A tryptophan on a helix of ribonuclease P protein subunit p14 marked our binding site, with hydrophobic neighbors around it and a beta strand alongside. The binder was a nanobody, and a script chose the mutations, always applying them to the running best. Every structure and binding effect here was computed, not measured, and could be mistaken.

The target sequence was: MPAPATSYERIVYKNPSEYHYMKVHLEFQDGGVGLTAAQFKQLLISALKDLFGEVDAALPLDVLTYEEKTLSAILRICSSGLVKLWSSLTLLGSYKGKNCAFRVIQVSPFLLALSGNSRELVLN

The nanobody began as: DVQLVESGGGLVQAGGSLRLSCAASGFTFSGALMYWGRQAPGKGREWVSGILIEYGLPAYASSVKGRFTISRDNAKNTLYLQMNNLKPEDTALYYCVKVPLGPGGSYYRRGRYNYWGQGTQVTVSS

Structure prediction before any mutation:
């Protein structure tokens, strides 16, 4: 069994890393809606802008992976922007007139914690 | 069942202060992302401030940054909003929100799956 985290590891974790990673899924009420990677990223940016306005939405945000068939992605956000991104995604309700919502599946300061199979992790 | 009960609202003069509380139950508080929202009469809902409870990582809307402070007490499962230098435009019904995480039922209707308190009224007179 793995040992519990040491106090050194807890101190490092409590001084947040530069980035956090989010596994997310976009779900449509009626299904059958596809987005390209560019459209998916633009939707994320627009969700931030809708909640925080142009200036406050200018956060470093990367889509590290995107699977078009499942509308699933792994995102990287600076840790100071994590609360803003997460709040924005949960408040999004539509895309081009179609009802939808983001489902935030996992959040971690460690990228590999989000993958069940590291060889399938694709970084662009 | 998730329950969120706000308190601490009231009538206050401009420049004054209030501290709102949100007592939470029915979920693991320390693992939550929570936020305060507000709604003025005849206006849409506005996100005010959020916090990742475990680490105390806060964020603020630009309209309240520097005047409001979000915090929590993990032992009491309670979220707080300290509001200083209040202005008449801060007049609203203030409510706390628990944000969903992980797999769940359908999410196709956003606000339906967030958990919302009933709210506490803040009225700032000039």
């Amino acid at each position: 069994m793995p040992a519990p985290a040491t106090s050194y590891e807890r101190i490092v974790y409590k001084n947040p890393s530069e980035y956090h990673y989010m596994k997310v899924h976009l779900e449509f009420q009626d299904g059958g809606v596809g987005l390209t990677a560019a459209q998916f990223k633009q939707l994320l940016i627009s969700a931030l802008k809708d909640l925080f306005g142009e200036v406050d939405a200018a956060l470093p945000l990367d889509v590290l992976t995107y699977e078009e068939k499942t509308l699933s992605a792994i995102l990287r956000i600076c840790s100071s922007g994590l609360v803003k991104l997460w709040s924005s995604l949960t408040l999004l309700g539509s895309y081009k007139g179609k009802n939808c919502a983001f489902r935030v599946i996992q959040v971690s300061p460690f990228l590999l914690a989000l993958s069940g199979n590291s060889r399938e992790l694709v970084l662009n | 069942d998730v329950q969120l009960v706000e308190s601490g609202g009231g009538l206050v003069q401009a420049g004054g202060s209030l501290r709102l509380s949100c007592a939470a139950s029915g979920f693991t508080f320390s693992g939550a992302l929570m936020y305060w929202g507000r709604q003025a009469p005849g206006k849409g809902r506005e996100w005010v401030s959020g916090i990742l409870i475990e680490y105390g990582l806060p964020a603020y809307a630009s309209s309240v940054k520097g005047r409001f402070t979000i915090s929590r007490d993990n032992a009491k499962n309670t979220l707080y909003l300290q509001m200083n230098n209040l202005k008449p435009e801060d007049t609203a019904l203030y409510y706390c929100v628990k944000v969903p995480l992980g797999p769940g039922g359908s999410y196709y209707r956003r606000g339906r799956y967030n958990y919302w308190g009933q709210g506490t009224q803040v009225t700032v007179s000039s």

At the outset, the binder's Leu33 in CDR1 rested on target Val83 and Trp86, and its Ala59 in CDR2 on target Val83 and Lys84. Framework Trp47 lay against target Leu51, Phe52 and Ser87, hydrogen bonding to the serine. From CDR3, Val99 met target Thr90, Leu101 bridged target Trp86 and Val104, and Gly102 paired its backbone with that same valine.

The first candidate combined Leu33Asp, Tyr107His, Arg109Ile and Arg110Trp. With these present, the binder's predicted hold loosened greatly. Leu33 had covered target Val83 and Trp86, Tyr107 had met target Arg103, and Arg110 target Gly93, while Arg109 had no regular partner. The variant could not be placed reliably. A charge facing that hydrophobic patch was a plausible cause, though not an isolated one.

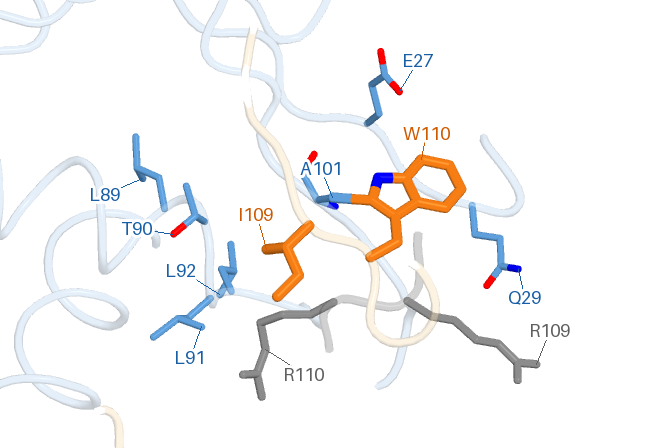
Arg110Trp and Arg109Ile, with old side chains gray and new ones orange, near target residues in blue, including Glu27, Gln29 and Thr90. The close-ups each come from a single predicted structure, whose polar contacts are dashed; the description keeps to bonds found in a majority of the models.

Next came Tyr113Arg. Against the running best, this variant lost on predicted affinity. Neither side chain at this CDR3 position kept contact with the target, yet the binder shifted and its Leu101 left target Val104. Perhaps the tyrosine had helped support the loop.

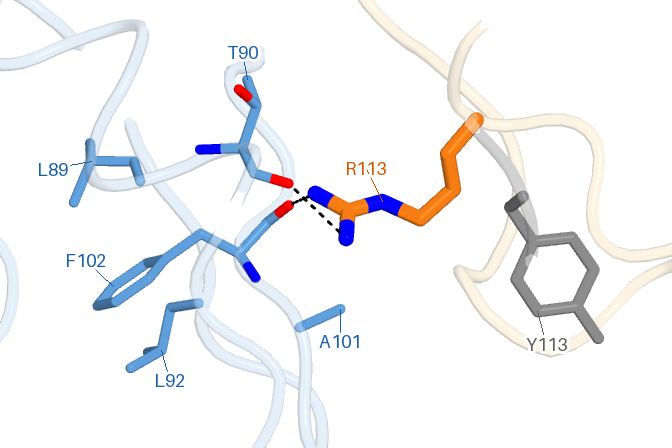
Tyr113Arg, shown with target Leu89, Thr90, Leu92, Ala101 and Phe102.

Introducing Val99Leu, Gly102Asn, Gly104Arg and Tyr108Gly left predicted binding about the same. In a shifted pose, the longer Leu99 reached target Ser87 and Leu91 as well as Thr90, and new hydrogen bonds formed to target Lys84 and Asp56. But Asn102 lacked the backbone bond to target Val104, Gly108 gave up target Gln29, and Arg104 brought a like charge near target Arg103. Gains and losses may have cancelled, and the starting design stayed.

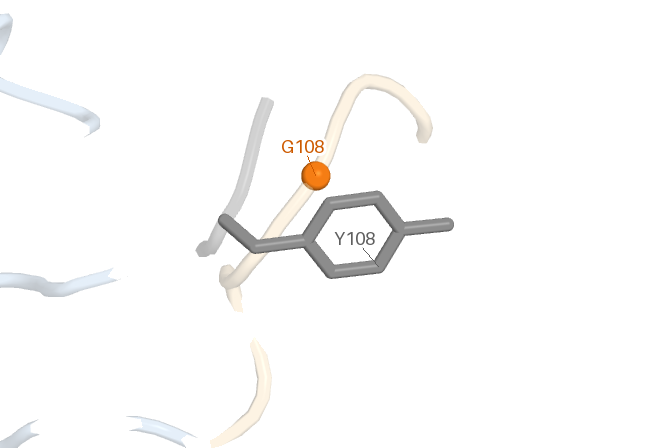
Tyr108Gly, with the old binder laid onto the new pose.

For Leu33Phe, the computed effect on binding was essentially null. The ring kept target Val83 and Trp86 and added Ser87, while binder Trp47 picked up target Leu91. The patch apparently had room for a larger hydrophobic group without rewarding it, and leucine was retained.

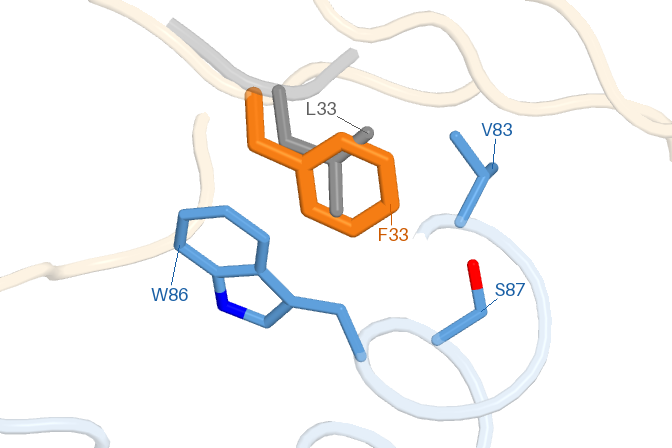
Leu33Phe beside target Val83, Trp86 and Ser87.

For the candidate with Gly50Asp, Val99Thr, Leu101Val and Arg110Val, predicted affinity declined steeply. No dependable pose emerged, so only the old contacts offered clues. Aspartate put a charge where glycine had grazed target Val83, threonine added polarity opposite target Thr90, and valines shortened the side chains that had reached target Trp86, Val104 and Gly93. Any of these could have contributed.

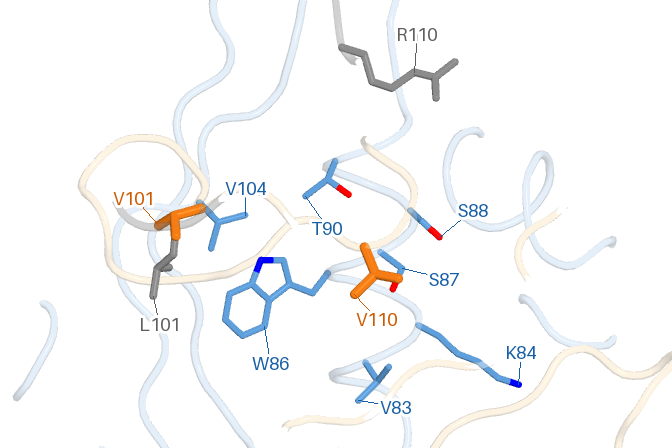
Arg110Val and Leu101Val, with the variant laid onto the earlier pose, near target residues including Trp86, Thr90 and Val104.

With Tyr35Met, Ala59Trp, Val99Gln and Tyr107Asn in place, the modelled hold loosened sharply. Again the binder's position was uncertain. Little Ala59 had fitted against target Val83 and Lys84, where tryptophan may have been too bulky. However, the partners of target Thr90 and Arg103 changed too, as did Tyr35, which had skimmed target Ser87 and Leu91.

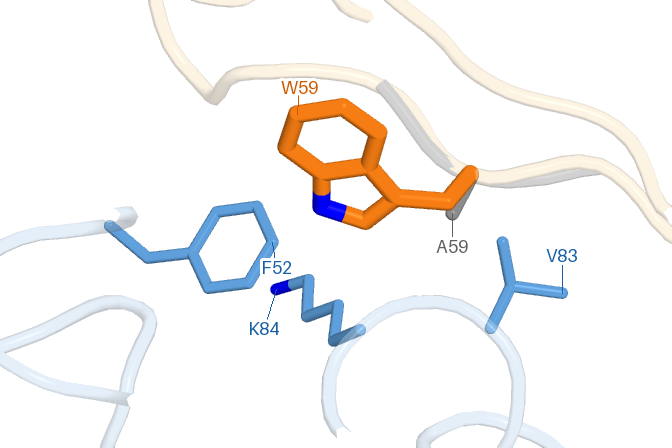
Ala59Trp beside target Phe52, Val83 and Lys84.

Another candidate carried Tyr35His, Tyr55Trp, Gly104Ile and Tyr107Asp. Against the running best, it lost on computed affinity. His35 only brushed target Leu91, Trp55 found no lasting partner, and Ile104 and Asp107 both lost touch with target Arg103, despite the aspartate's complementary charge. The binder moved, gaining some helix contacts, but its Trp47 let go of target Leu51 and Ser87, hydrogen bond included.

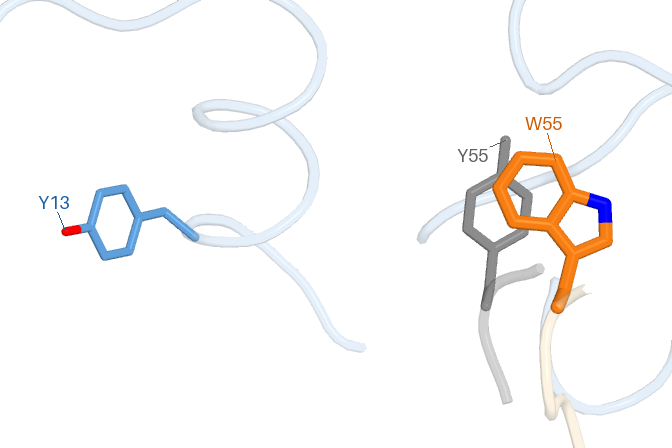
Tyr55Trp, shown with target Tyr13.

Introducing Tyr55Val, Val99Leu, Gly105Pro and Tyr107Phe raised predicted binding. Val55 met target Tyr8, where the tyrosine had had no stable contact. Leu99 reached target Trp86 while keeping Thr90, which the binder's Pro100 now touched too. Phe107, without the hydroxyl, moved from target Arg103 to Glu27, Phe28, Gln29 and Ala101. Pro105 only grazed target Arg103, as glycine had, but may have stiffened CDR3. Fuller hydrophobic packing was a reasonable explanation, though no single mutation could claim the gain. All four were carried forward into the running best.

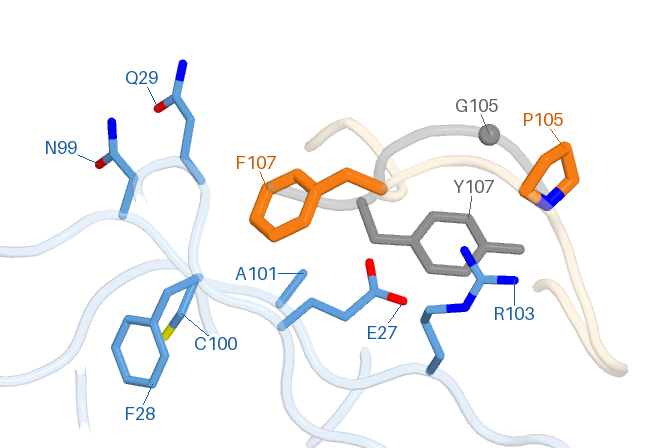
Tyr107Phe and Gly105Pro among target residues including Glu27, Phe28, Gln29, Ala101 and Arg103.

On that background came Gly104Ile, whose computed effect was unfavorable. In the running best, binder Gly104 now made a backbone hydrogen bond to target Arg103. Isoleucine lost it, the pose changed, and binder Leu99 came off target Trp86. Glycine allows backbone shapes that other residues resist, and this version of the loop may have needed one.

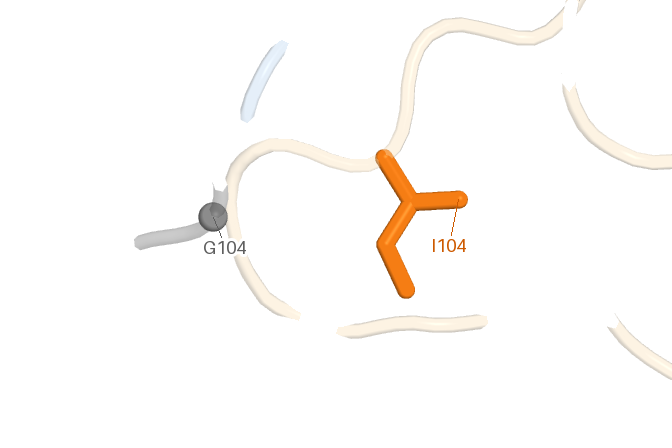
Gly104Ile, with the old binder superimposed on the new pose.

For the Ile51Val, Leu52Glu, Leu57Pro and Asn114Gly candidate, predicted affinity fell a long way. Leu52 had rested on target Tyr8, whereas glutamate hovered at the edge of target Val83 and Trp86, probably poor company for a charge. Pro57 sat closer to target Ser79 but might have strained CDR2. Binder position 51 still skimmed target Val83, and position 114 stayed out of contact. As the binder shifted, its Pro100 left target Thr90.

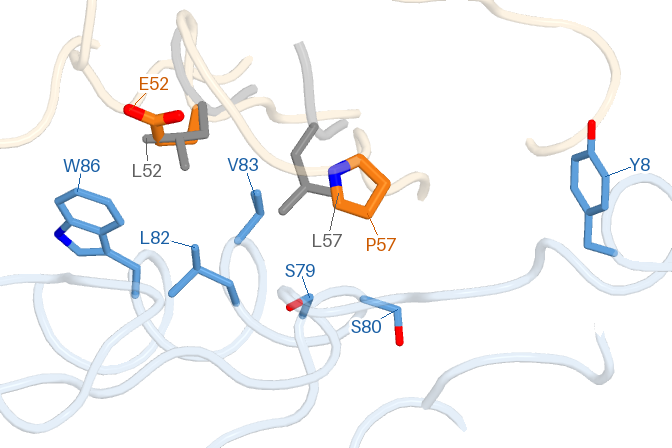
Leu52Glu and Leu57Pro, with target residues including Tyr8, Ser79, Val83 and Trp86.

Once Leu33Phe, Pro100Ile, Gly104Ala and Ser106Gly were present, the predicted hold became far looser. Phe33 made the same contacts as when it had been harmless alone, so suspicion fell on CDR3. Ile100 scarcely reached target Thr90, Ala104 lost the bond to target Arg103, and Gly106 lost its light touch there and on Glu27. In the altered pose, binder Leu99 left target Trp86 and binder Leu101 left target Val104. New hydrogen bonds to target Asp56 evidently did not compensate.

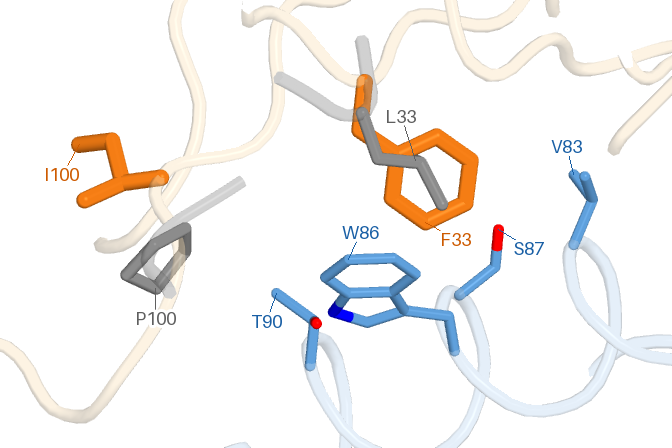
Leu33Phe and Pro100Ile beside target Val83, Trp86, Ser87 and Thr90.

Then came Tyr35Ala, Gly50Tyr, Leu57His and Gly104Ala. Against the running best, this candidate lost heavily on predicted affinity, and it had no trustworthy pose. The first three positions had lightly touched target Leu91, Val83 or Ser79. Tyrosine in place of Gly50 may have crowded the helix, and alanine may again have disturbed the bond to target Arg103.

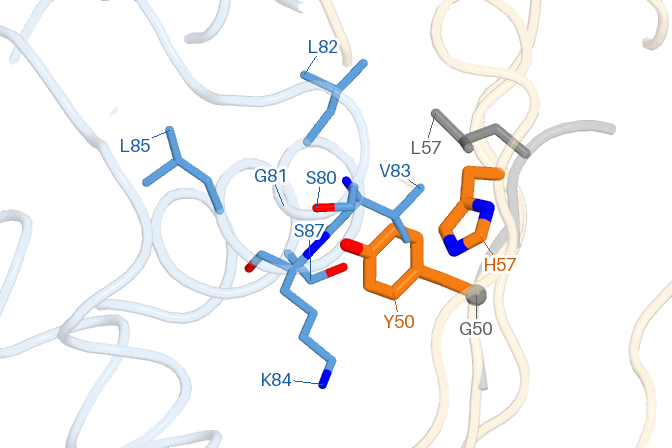
Gly50Tyr and Leu57His, with the variant laid onto the earlier pose, near target residues including Val83, Lys84 and Ser87.

Introducing Gly104Trp alone lowered predicted binding greatly. The backbone bond to target Arg103 gave way to a glancing contact, the pose moved, and binder Leu99 and Pro100 lost target Trp86 and Thr90, respectively. As with isoleucine, a change at one point seemed to unsettle packing further along the loop.

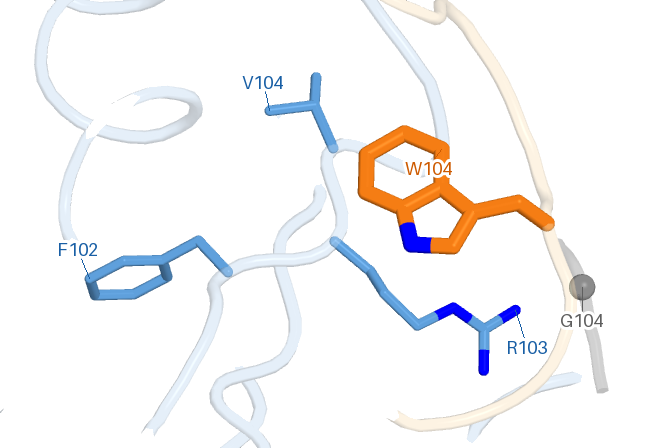
Gly104Trp beside target Phe102, Arg103 and Val104.

For Pro58Thr, the computed effect on binding was favorable. The CDR2 proline had made no consistent contact, and threonine only brushed target Val83, so the contacts did not explain the gain. Releasing proline's backbone constraint may have let neighboring residues settle. This mutation joined the running best.

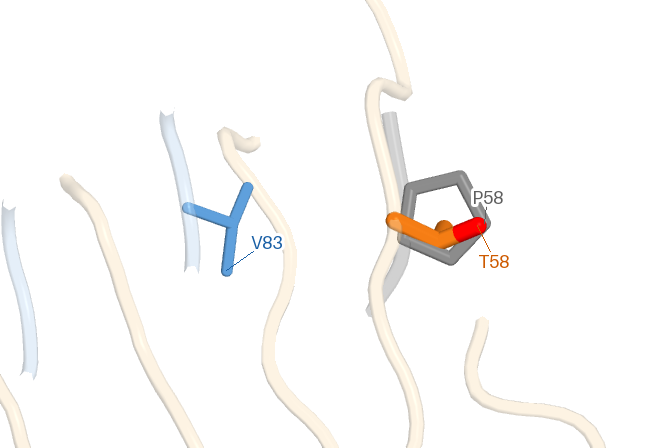
Pro58Thr, shown with target Val83.

For the candidate bearing Gly50Val, Leu99Arg, Gly102Met and Gly104Arg, expected affinity declined drastically, and no reliable complex emerged. Arginine put a charge where leucine had covered target Trp86 and Thr90. The glycines bonded to target Val104 and Arg103 both acquired large side chains, and the one beside target Val83 gained a branched one. Their separate costs could not be untangled.

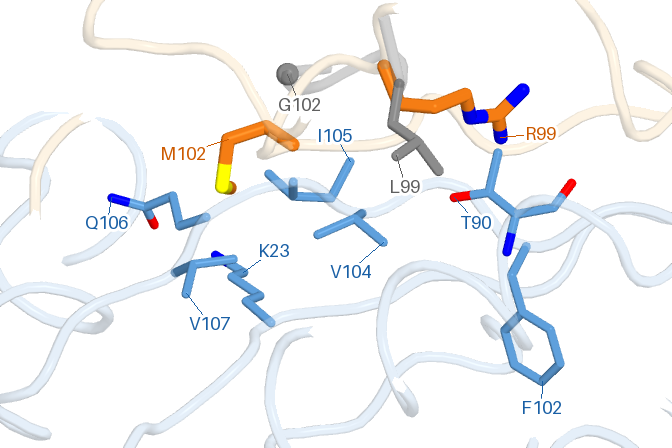
Leu99Arg and Gly102Met, with the variant laid onto the earlier pose, near target residues including Thr90, Phe102 and Val104.

With Leu33Phe, Leu99Met, Leu101His and Tyr108Leu present, the modelled hold weakened greatly. Phe33 again added target Ser87, and Leu108 kept target Gln29. Met99 retained target Thr90 but lost Trp86, His101 retained target Trp86 and Val104 but lost Gln106, and binder Pro100 slipped off target Thr90. These were modest changes for so large a drop; perhaps polar histidine was a poor substitute for leucine even where it still touched.

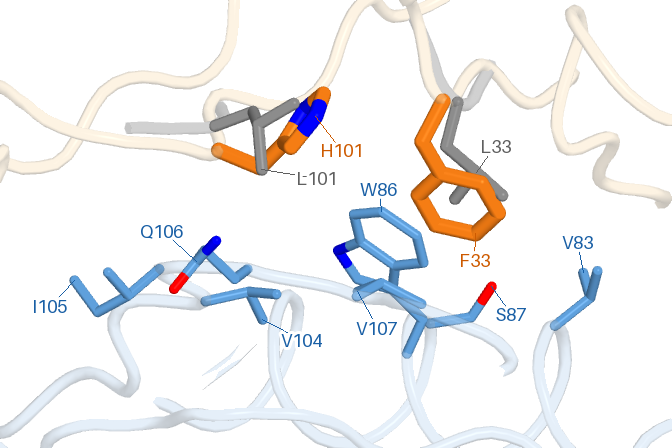
Leu101His and Leu33Phe, with target residues including Val83, Trp86, Val104 and Gln106.

Against the running best, the Arg109Ser candidate roughly tied on predicted affinity. Neither side chain engaged the target steadily, which suggested that this charge contributed little. The arginine stayed.

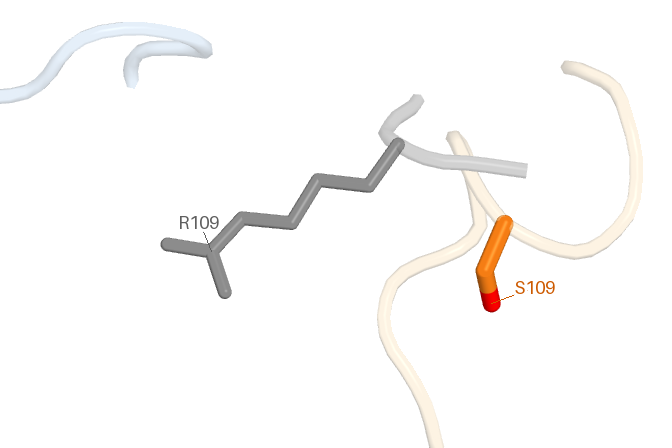
Arg109Ser, with no target residue near enough to be drawn.

The best design overall therefore carried Tyr55Val, Pro58Thr, Val99Leu, Gly105Pro and Tyr107Phe, and was predicted to bind far better than the start, with a confidently modelled interface.

Its sequence was: DVQLVESGGGLVQAGGSLRLSCAASGFTFSGALMYWGRQAPGKGREWVSGILIEVGLTAYASSVKGRFTISRDNAKNTLYLQMNNLKPEDTALYYCVKLPLGPGPSFYRRGRYNYWGQGTQVTVSS

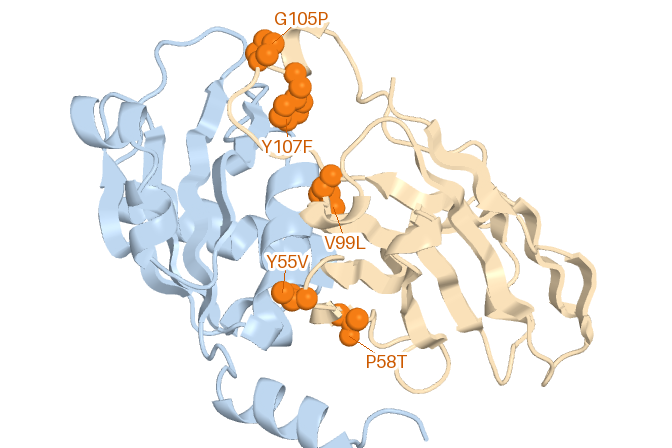
The whole final complex, with the target pale blue, the binder pale orange and side chains that differ from the start as orange spheres.

So what did this target want? On its helical surface, the predictions favored hydrophobic cover: binder Leu33, Leu52, Leu99 and Leu101 around target Trp86, binder Trp47 and a small Ala59 by target Val83, and binder Pro100 on target Thr90. Phenylalanine also served at binder position 33, and threonine was preferred to proline at 58.

Along the strand, they favored backbone hydrogen bonds, from binder Gly102 to target Val104 and from binder Gly104 and Pro105 to target Arg103. Beside these, in the final model, binder Ser106 bonded to target Glu27, and the binder's aromatic Phe107 lay on target Phe102 and Arg103, with its Tyr108 on target Gln29.

The clearest warning was against replacing binder Gly104 once its backbone bond had formed; the only tolerated replacement came earlier, among other mutations. Changing binder Tyr113 to arginine also cost predicted affinity. More tentatively, since these changes came in groups, the predictions disfavored bulk at binder positions 50 and 59, and charged or polar side chains at 33, 52, 99 and 101. They favored nonpolar side chains around the tryptophan, and a loop whose backbone could lie close against the strand.